Mutating a nanobody against ribosomal protein uS17

The surface this nanobody covered was mostly a face of β-strands, where aliphatic side chains lay among threonines and a glycine, bordered by part of the C-terminal tail. It belonged to the small ribosomal subunit protein uS17 from the Patescibacteria group.

Target sequence: MTTEQAKKRKLIGTVVSDKMQKTRVVLVARLKKHPKYLKYYKASTKLKAHDEDNAYHTGDVVTIEETRPLSKEKRWKIIGKVEKNDAKRHPEQSEGSQQADNKQ

Starting nanobody sequence: QVQLVESGGGLVQAGGSLRLSCAASGISFDRLSMAWYRQDPGKQRALVARIFIDGVTYYDDSVKGRFTISRDNAKNTVHLQMNSLKPEDTAVYYCNALDYIDQRLYWGQGTQVTVSS

Predicted structure:
């Protein structure tokens, strides 16, 4: 049984640079609790995240997870894309990235 | 049910302008990050611009200075003002929403933009 407080932090961001090997620059906004809605902005910040297979590219919306420092600047890794359009069906317009379609 | 409906596409001469609009319904607009992507035939969708709920924006280098993304929270719409259009901007443009609460992406059906030289 794994409790939530043992889990590493996760953030959602947009890949804004894919030019480095095994590293992506991800633009994230920190969530700051707002009385009306979850909103934040004070910290739109760029983070370097590890991408072992160079699989993520500029424009991808990804989840990154906090990890041990892989280098002085790299403390995050990408663990997946955010690709759902609707829980019932796969997105019809994502032709080149519908990996859920074919599997194996 | 969430819907994103694009409008404003069409045919325009190089150097001209178009304004794309996307109306969102079925979801709380004030928790969405909104974006425009475009797709050339045979390629994956590429991010053109994104605007966050707090108004911070990101633009692809190929469109900086020519395109402006904006949002009208009162009308639940996002816009892309496209100026100084080039034939290379010809593509299907898709509205995209990222819902920060349920962590889902939503896509519109796309609107064609054709820039003739």

Nothing here was measured: the structures were predicted, and each change in binding reflects how a computational model rated that variant's interface. Residues are numbered sequentially along each chain, without an antibody numbering scheme.

At the start, the nanobody's framework residues Y37 and L47 rested on target G59, with Y37 hydrogen-bonded to its backbone. CDR2 covered target T14, V16, L27 and A29, while CDR3 lay across I12, L31, V61 and V82 and reached N85 and A87. Each mutant was made from the incumbent, the best design up to that point.

1. Y58I+L98Y+L105F decreased predicted affinity sharply. Binder Y58 in CDR2 had rested on target V16, while the two CDR3 leucines covered a hydrophobic patch formed by target I12, V61 and V82. The mutant could not be placed reliably, so its contacts were unknown. Two aromatic rings may have crowded a patch that accommodated leucines, though the loss of the ring at 58 could also have mattered.

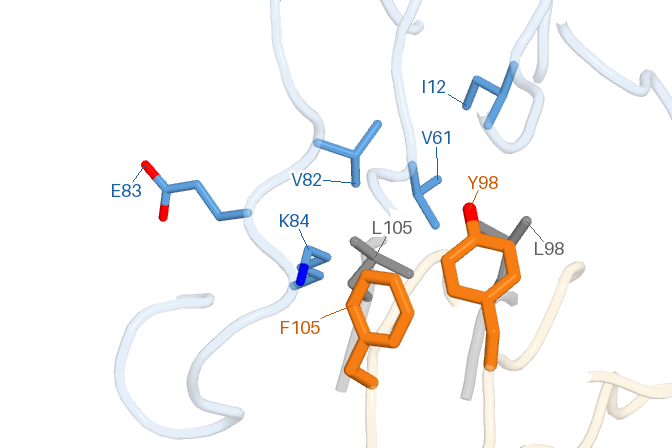
Binder L105F and L98Y near target I12, V61 and V82, with old side chains in gray, new ones in orange and target residues in blue. Only one of the repeated predictions is pictured each time, with dashes for its possible hydrogen bonds; the text goes by what most predictions agree on, which may be fewer bonds.

2. With F52W+D54E+Y100F, predicted affinity decreased. Binder F52 had covered target L27 and A29, D54 had grazed target K42, and Y100 had leaned on target L31. Each mutation was chemically conservative, yet together they left the binding mode uncertain. A larger indole may have fitted poorly over L27 and A29, but its effect was not isolated.

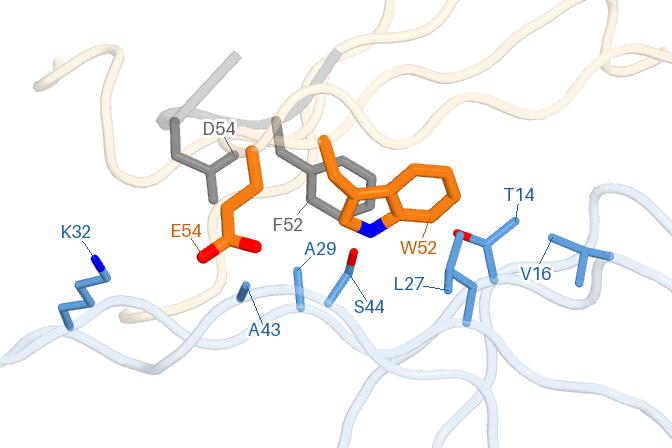
Binder F52W and D54E with target T14, L27, A29 and S44.

3. L105N left predicted affinity essentially unchanged. Like the leucine, the asparagine lay against target V61 and V82 and made a main-chain hydrogen bond with the backbone of target N85. Such a bond requires no particular side chain, which may help explain why a polar residue of similar size was tolerated. The starting design remained the incumbent.

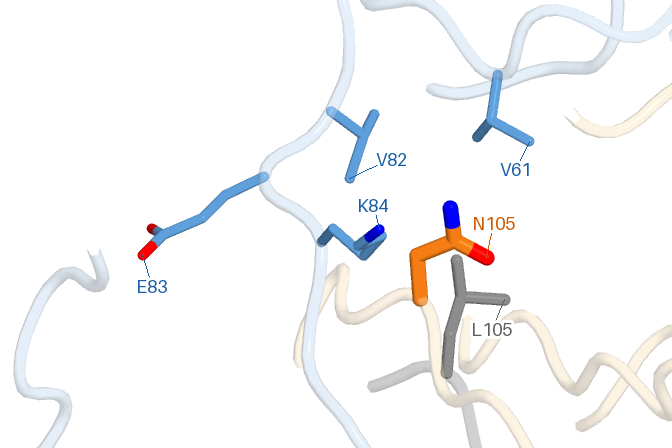
Binder L105N beside target V61 and V82.

4. R50Q also made no appreciable difference to predicted affinity. The glutamine kept this CDR2 position's hydrogen bond to target T14 and settled against that threonine, so the bond did not need a positive charge. The nanobody shifted, bringing binder D30 into a salt bridge and a backbone hydrogen bond with target K42, and binder F52 against target S44. These additions brought no net gain, and the mutation was not kept.

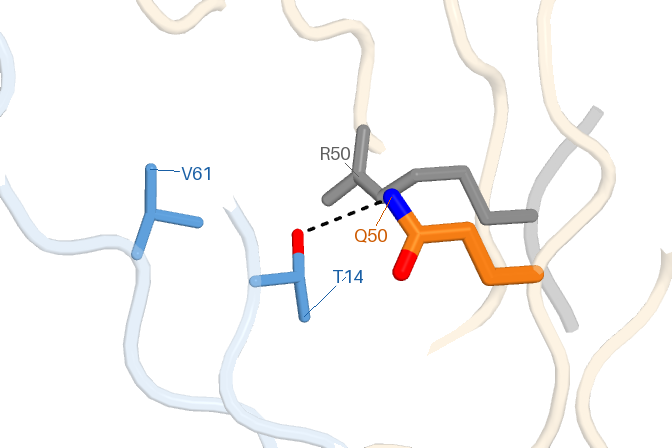
Binder R50Q with target T14 and V61.

5. V56D+Y100W caused a large decrease in predicted affinity. Binder V56 in CDR2 had only brushed target S44, and Y100 had contacted target L31; the mutant gave no dependable arrangement. A carboxylate at the rim could have been costly to desolvate, or the tryptophan too bulky for its site.

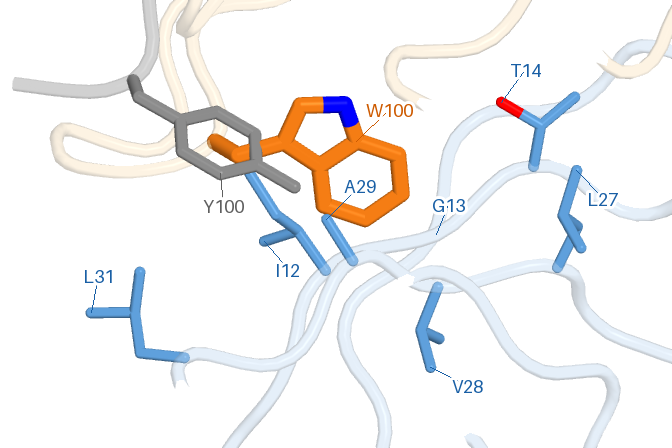
Binder Y100W with target I12, L27, A29 and L31.

6. For L98F+Y100W+R104L, predicted affinity fell steeply. The original CDR3 residues had met target I12 and V61, L31, and A87, respectively, and no trustworthy complex emerged once they were replaced. Both mutants containing Y100W had now fared badly, which cast suspicion on the tryptophan without proving it responsible.

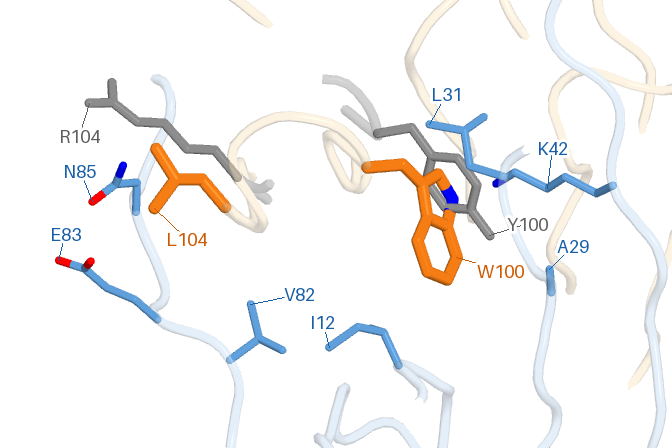
Binder Y100W and R104L with target I12, L31, V82 and N85.

7. L98F+Y100P held predicted affinity about level. Binder F98 retained target I12 and V61 and added G13, while P100 met target A29 in place of L31. As the nanobody moved, its R50 traded the hydrogen bond to target T14 for one to the G59 backbone, and its L105 reached target E83. A ring at 98 could therefore be accommodated, at least alongside a small residue at 100. Neither mutation was carried forward.

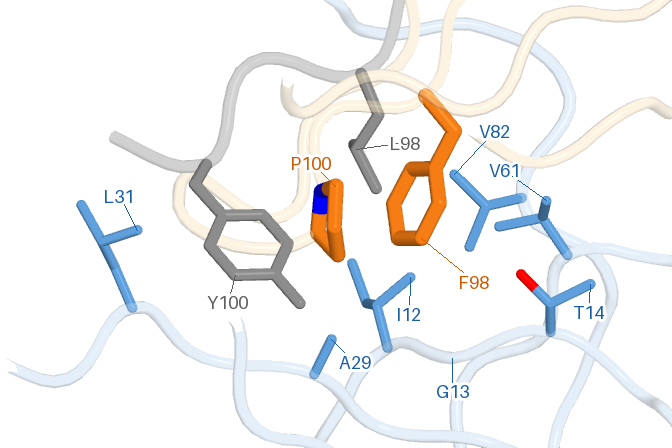
Binder L98F and Y100P with target I12, G13, A29, L31 and V61.

8. Y100R+R104F lowered predicted affinity greatly. Binder Y100 had lain against target L31 and R104 against target A87, but where their replacements sat could not be established. The pair effectively exchanged an aromatic ring and a positive charge within CDR3, and a guanidinium group may have been a poor neighbor for the nonpolar surface around L31.

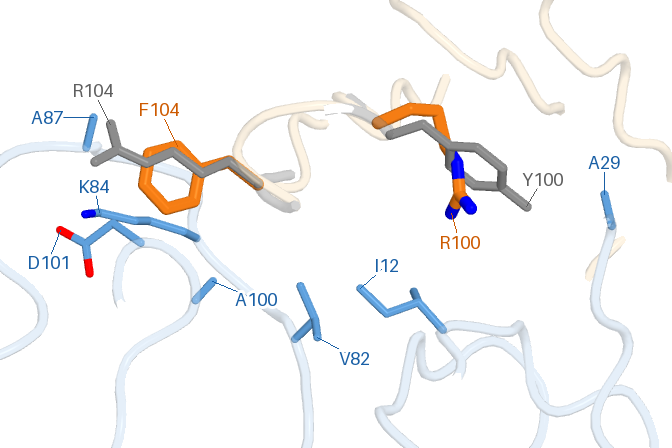
Binder Y100R and R104F with target I12, A29, V82 and A87.

9. L105R produced a steep decrease in predicted affinity. The leucine had sat on target V61 and V82, with its backbone bonded to target N85, whereas the arginine mutant had no well-defined placement. Since asparagine had been tolerated here, polarity alone was an unlikely cause. Arginine's length, its charge or both probably suited the two valines poorly.

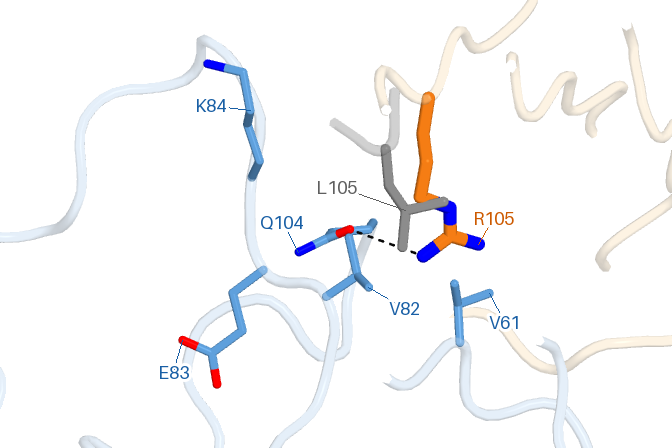
Binder L105R near target V61, V82, E83 and K84.

10. With D30W+Y58N+Y100I, predicted affinity dropped far below the incumbent's. Binder D30 in CDR1 had lacked a steady partner, while the tyrosines had covered target V16 and L31. Removing both rings plausibly cost hydrophobic contact, but the predicted complex was too uncertain to show this or to reveal what the tryptophan did.

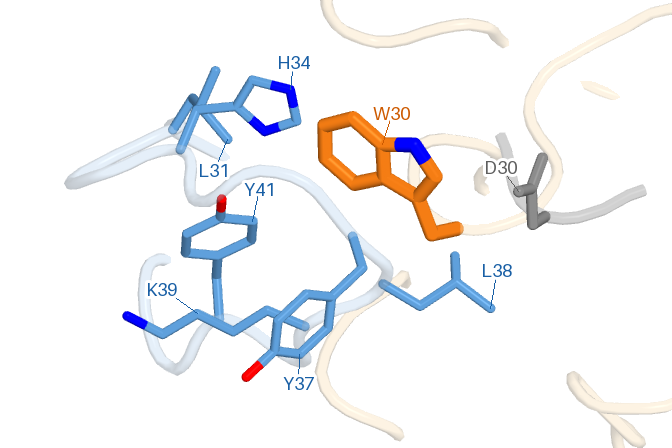
Binder D30W with target L31, H34, L38 and Y41.

11. I53M increased predicted affinity. The isoleucine in CDR2 had made no lasting contact, whereas the methionine lay against target K42 in a shifted complex. Its longer, unbranched side chain probably reached the lysine's aliphatic stem, which offers nonpolar surface despite the charged tip. This single mutant became the incumbent.

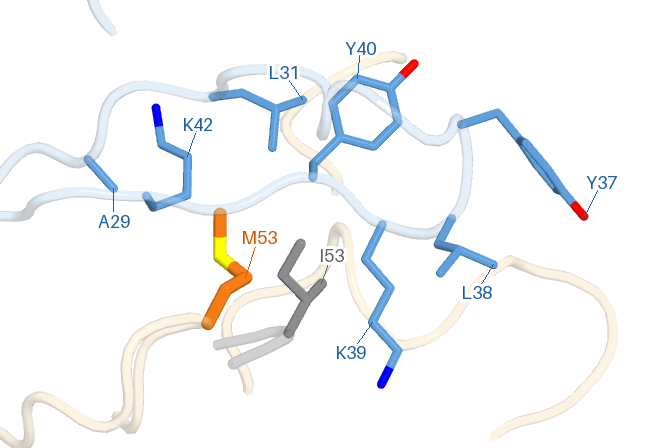
Binder I53M with target A29, L31 and K42.

12. R50M+I101M gave much the same predicted affinity as the new incumbent. Binder M50 replaced the hydrogen bond to target T14 with nonpolar contact to T14 and L27, and binder F52 gained target V28 and S44 as the nanobody moved. In CDR3, I101 had rested on target L31, but M101 only skimmed target K42. Gains and losses may have cancelled, and the pair was dropped.

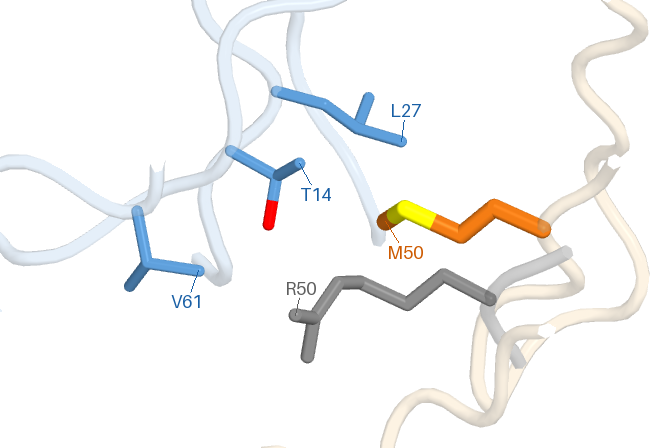
Binder R50M with target T14, L27 and V61.

13. After Q103I, predicted affinity stayed about where it was. The glutamine in CDR3 had contacted target I12, and the isoleucine spanned I12 and V82 with some repositioning of the nanobody. An aliphatic side chain was a reasonable match for those residues, but it brought no clear advantage and the incumbent stood.

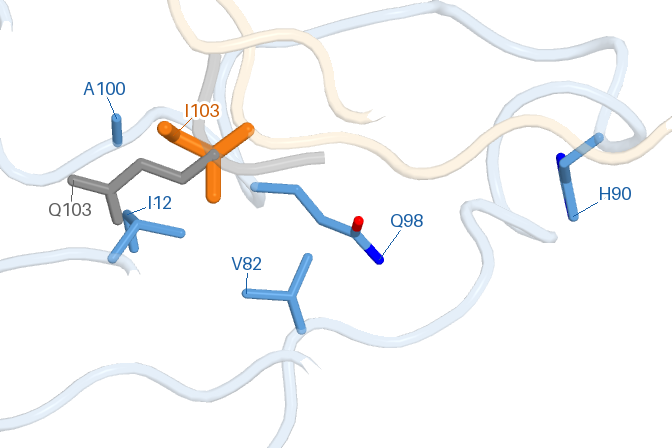
Binder Q103I with target I12, V82 and H90.

14. S28D was neutral for predicted affinity. Neither serine nor aspartate at this CDR1 position engaged the target steadily. The complex shifted and binder I101 lost its contact with target L31, suggesting that this contact was dispensable. The mutation was not retained.

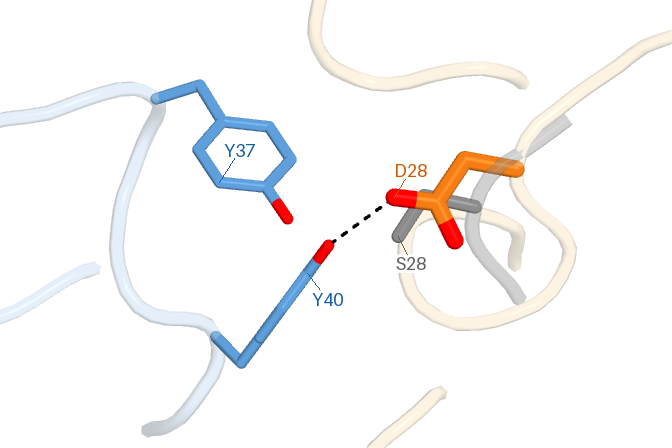
Binder S28D with the target's Y37 and Y40.

15. Y100F+I101G decreased predicted affinity. Binder F100 met target A29, as the incumbent's tyrosine did, but G101 had no side chain to replace the isoleucine on target L31, and the nanobody moved. Because that contact had just been lost without penalty, a loosening of CDR3 by glycine or the missing tyrosine hydroxyl may have mattered more.

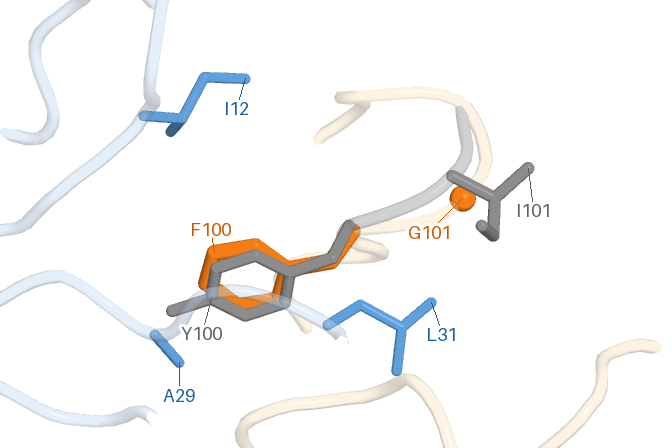
Binder Y100F and I101G near target I12, A29 and L31, with the old binder superposed on the new pose.

16. L32I+Y58F+Q103I raised predicted affinity. Binder residue 32 in CDR1 had no steady contact before or after, F58 kept the ring against target V16, and I103 again bridged target I12 and V82. Elsewhere, framework D61 gained a salt bridge with target K19. Q103I alone had been neutral, so the increase apparently needed at least one of the other mutations. All three joined M53 in the incumbent.

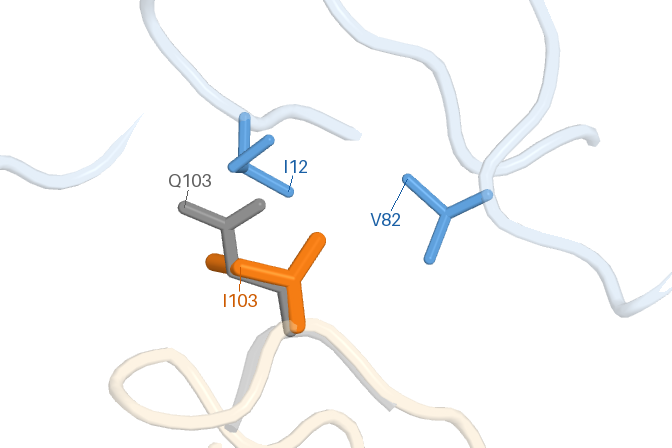
Binder Q103I beside target I12 and V82, with the old binder overlaid on the new pose.

17. With S33D+D99N, predicted affinity increased. Neither original residue had engaged the target steadily; afterward, binder D33 lightly touched target T14 and A29, and N99 still had no partner. The larger changes came as the nanobody shifted. Its D30 formed a salt bridge and a backbone hydrogen bond with target K42, and its F52 gained target T14, while Y100 left target A29 and both Y100 and I101 left target L31. The benefit was probably indirect, although the same K42 bonds had appeared with R50Q without a gain, so they did not fully explain it. Both mutations were kept.

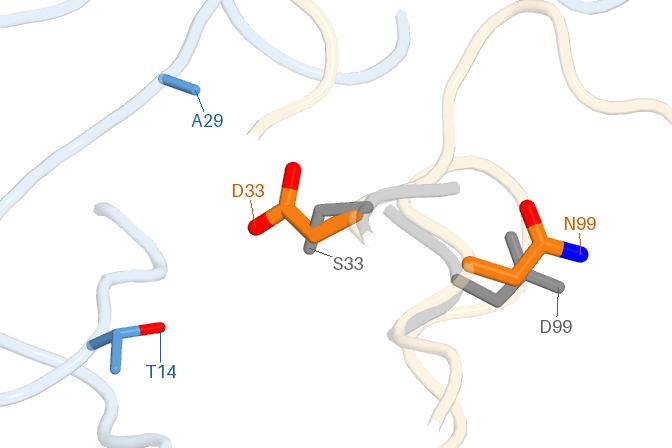
Binder S33D and D99N with target T14 and A29, the old binder superposed on the new pose.

18. D30E+F52R+Y100L brought a large decrease in predicted affinity. Binder E30 lost both of the aspartate's bonds to target K42. F52 had covered target T14, L27 and A29, whereas R52 put a positive charge close to that same lysine. Binder L100 moved from the tyrosine's partners, target I12 and Q93, to lie against L31 and hydrogen-bond with its backbone. The displaced nanobody made some other new contacts, but its Y37 lost target G59 and its R50 lost target T14. Charge repulsion and the uncovering of the strand face were plausible causes, though no mutation was isolated. The incumbent was unchanged.

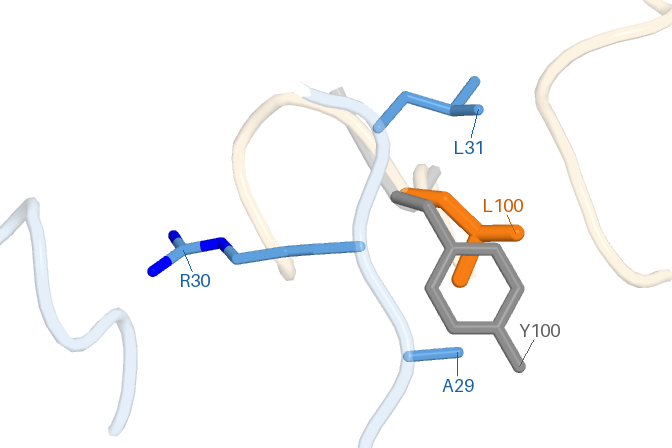
Binder Y100L near target A29, R30 and L31, with the old binder overlaid on the new pose.

The best design overall was mutant 17, which carried L32I+S33D+I53M+Y58F+D99N+Q103I. Its predicted affinity was far higher than that of the start, and its interface was modelled with confidence.

Final nanobody sequence: QVQLVESGGGLVQAGGSLRLSCAASGISFDRIDMAWYRQDPGKQRALVARIFMDGVTFYDDSVKGRFTISRDNAKNTVHLQMNSLKPEDTAVYYCNALNYIDIRLYWGQGTQVTVSS

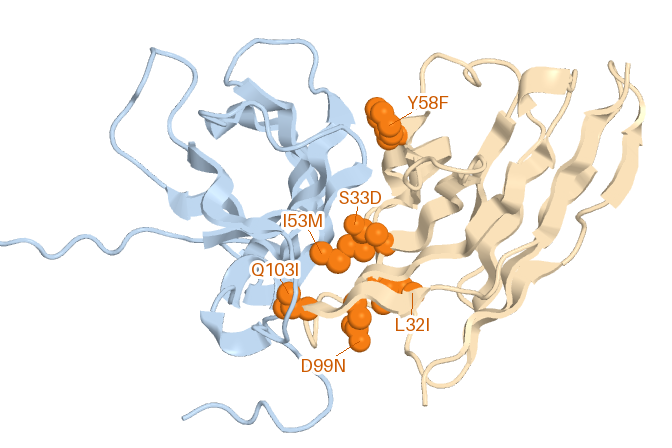
The whole final complex, with the target in pale blue, the binder in pale orange and the side chains that differ from the start as orange spheres.

Against this target, the predictions favored nonpolar cover for the strands, with acidic partners for the nearby lysines. CDR2 supplied much of that cover in the final design: aromatic F52 lay on target T14, L27 and A29, aromatic F58 on V16 and T58, and flexible M53 on A29, R30 and K42. Only I53M increased predicted affinity as a single mutation. Around this core, binder D30 and D61 paired with target K42 and K19, D54 hydrogen-bonded to target S44, and framework Y37 and L47 held target G59. In CDR3, the favored design placed leucines 98 and 105 on target V61, and Y100 and I103 on target I12, with I103 also reaching A87 and H90.

The predictions tolerated glutamine at binder position 50 and asparagine at 105, but disfavored arginine at 105. On the weaker evidence of combined mutations, they also argued against arginine or tryptophan at 52 and 100, glycine at 101, and loss of the aromatic ring at 58.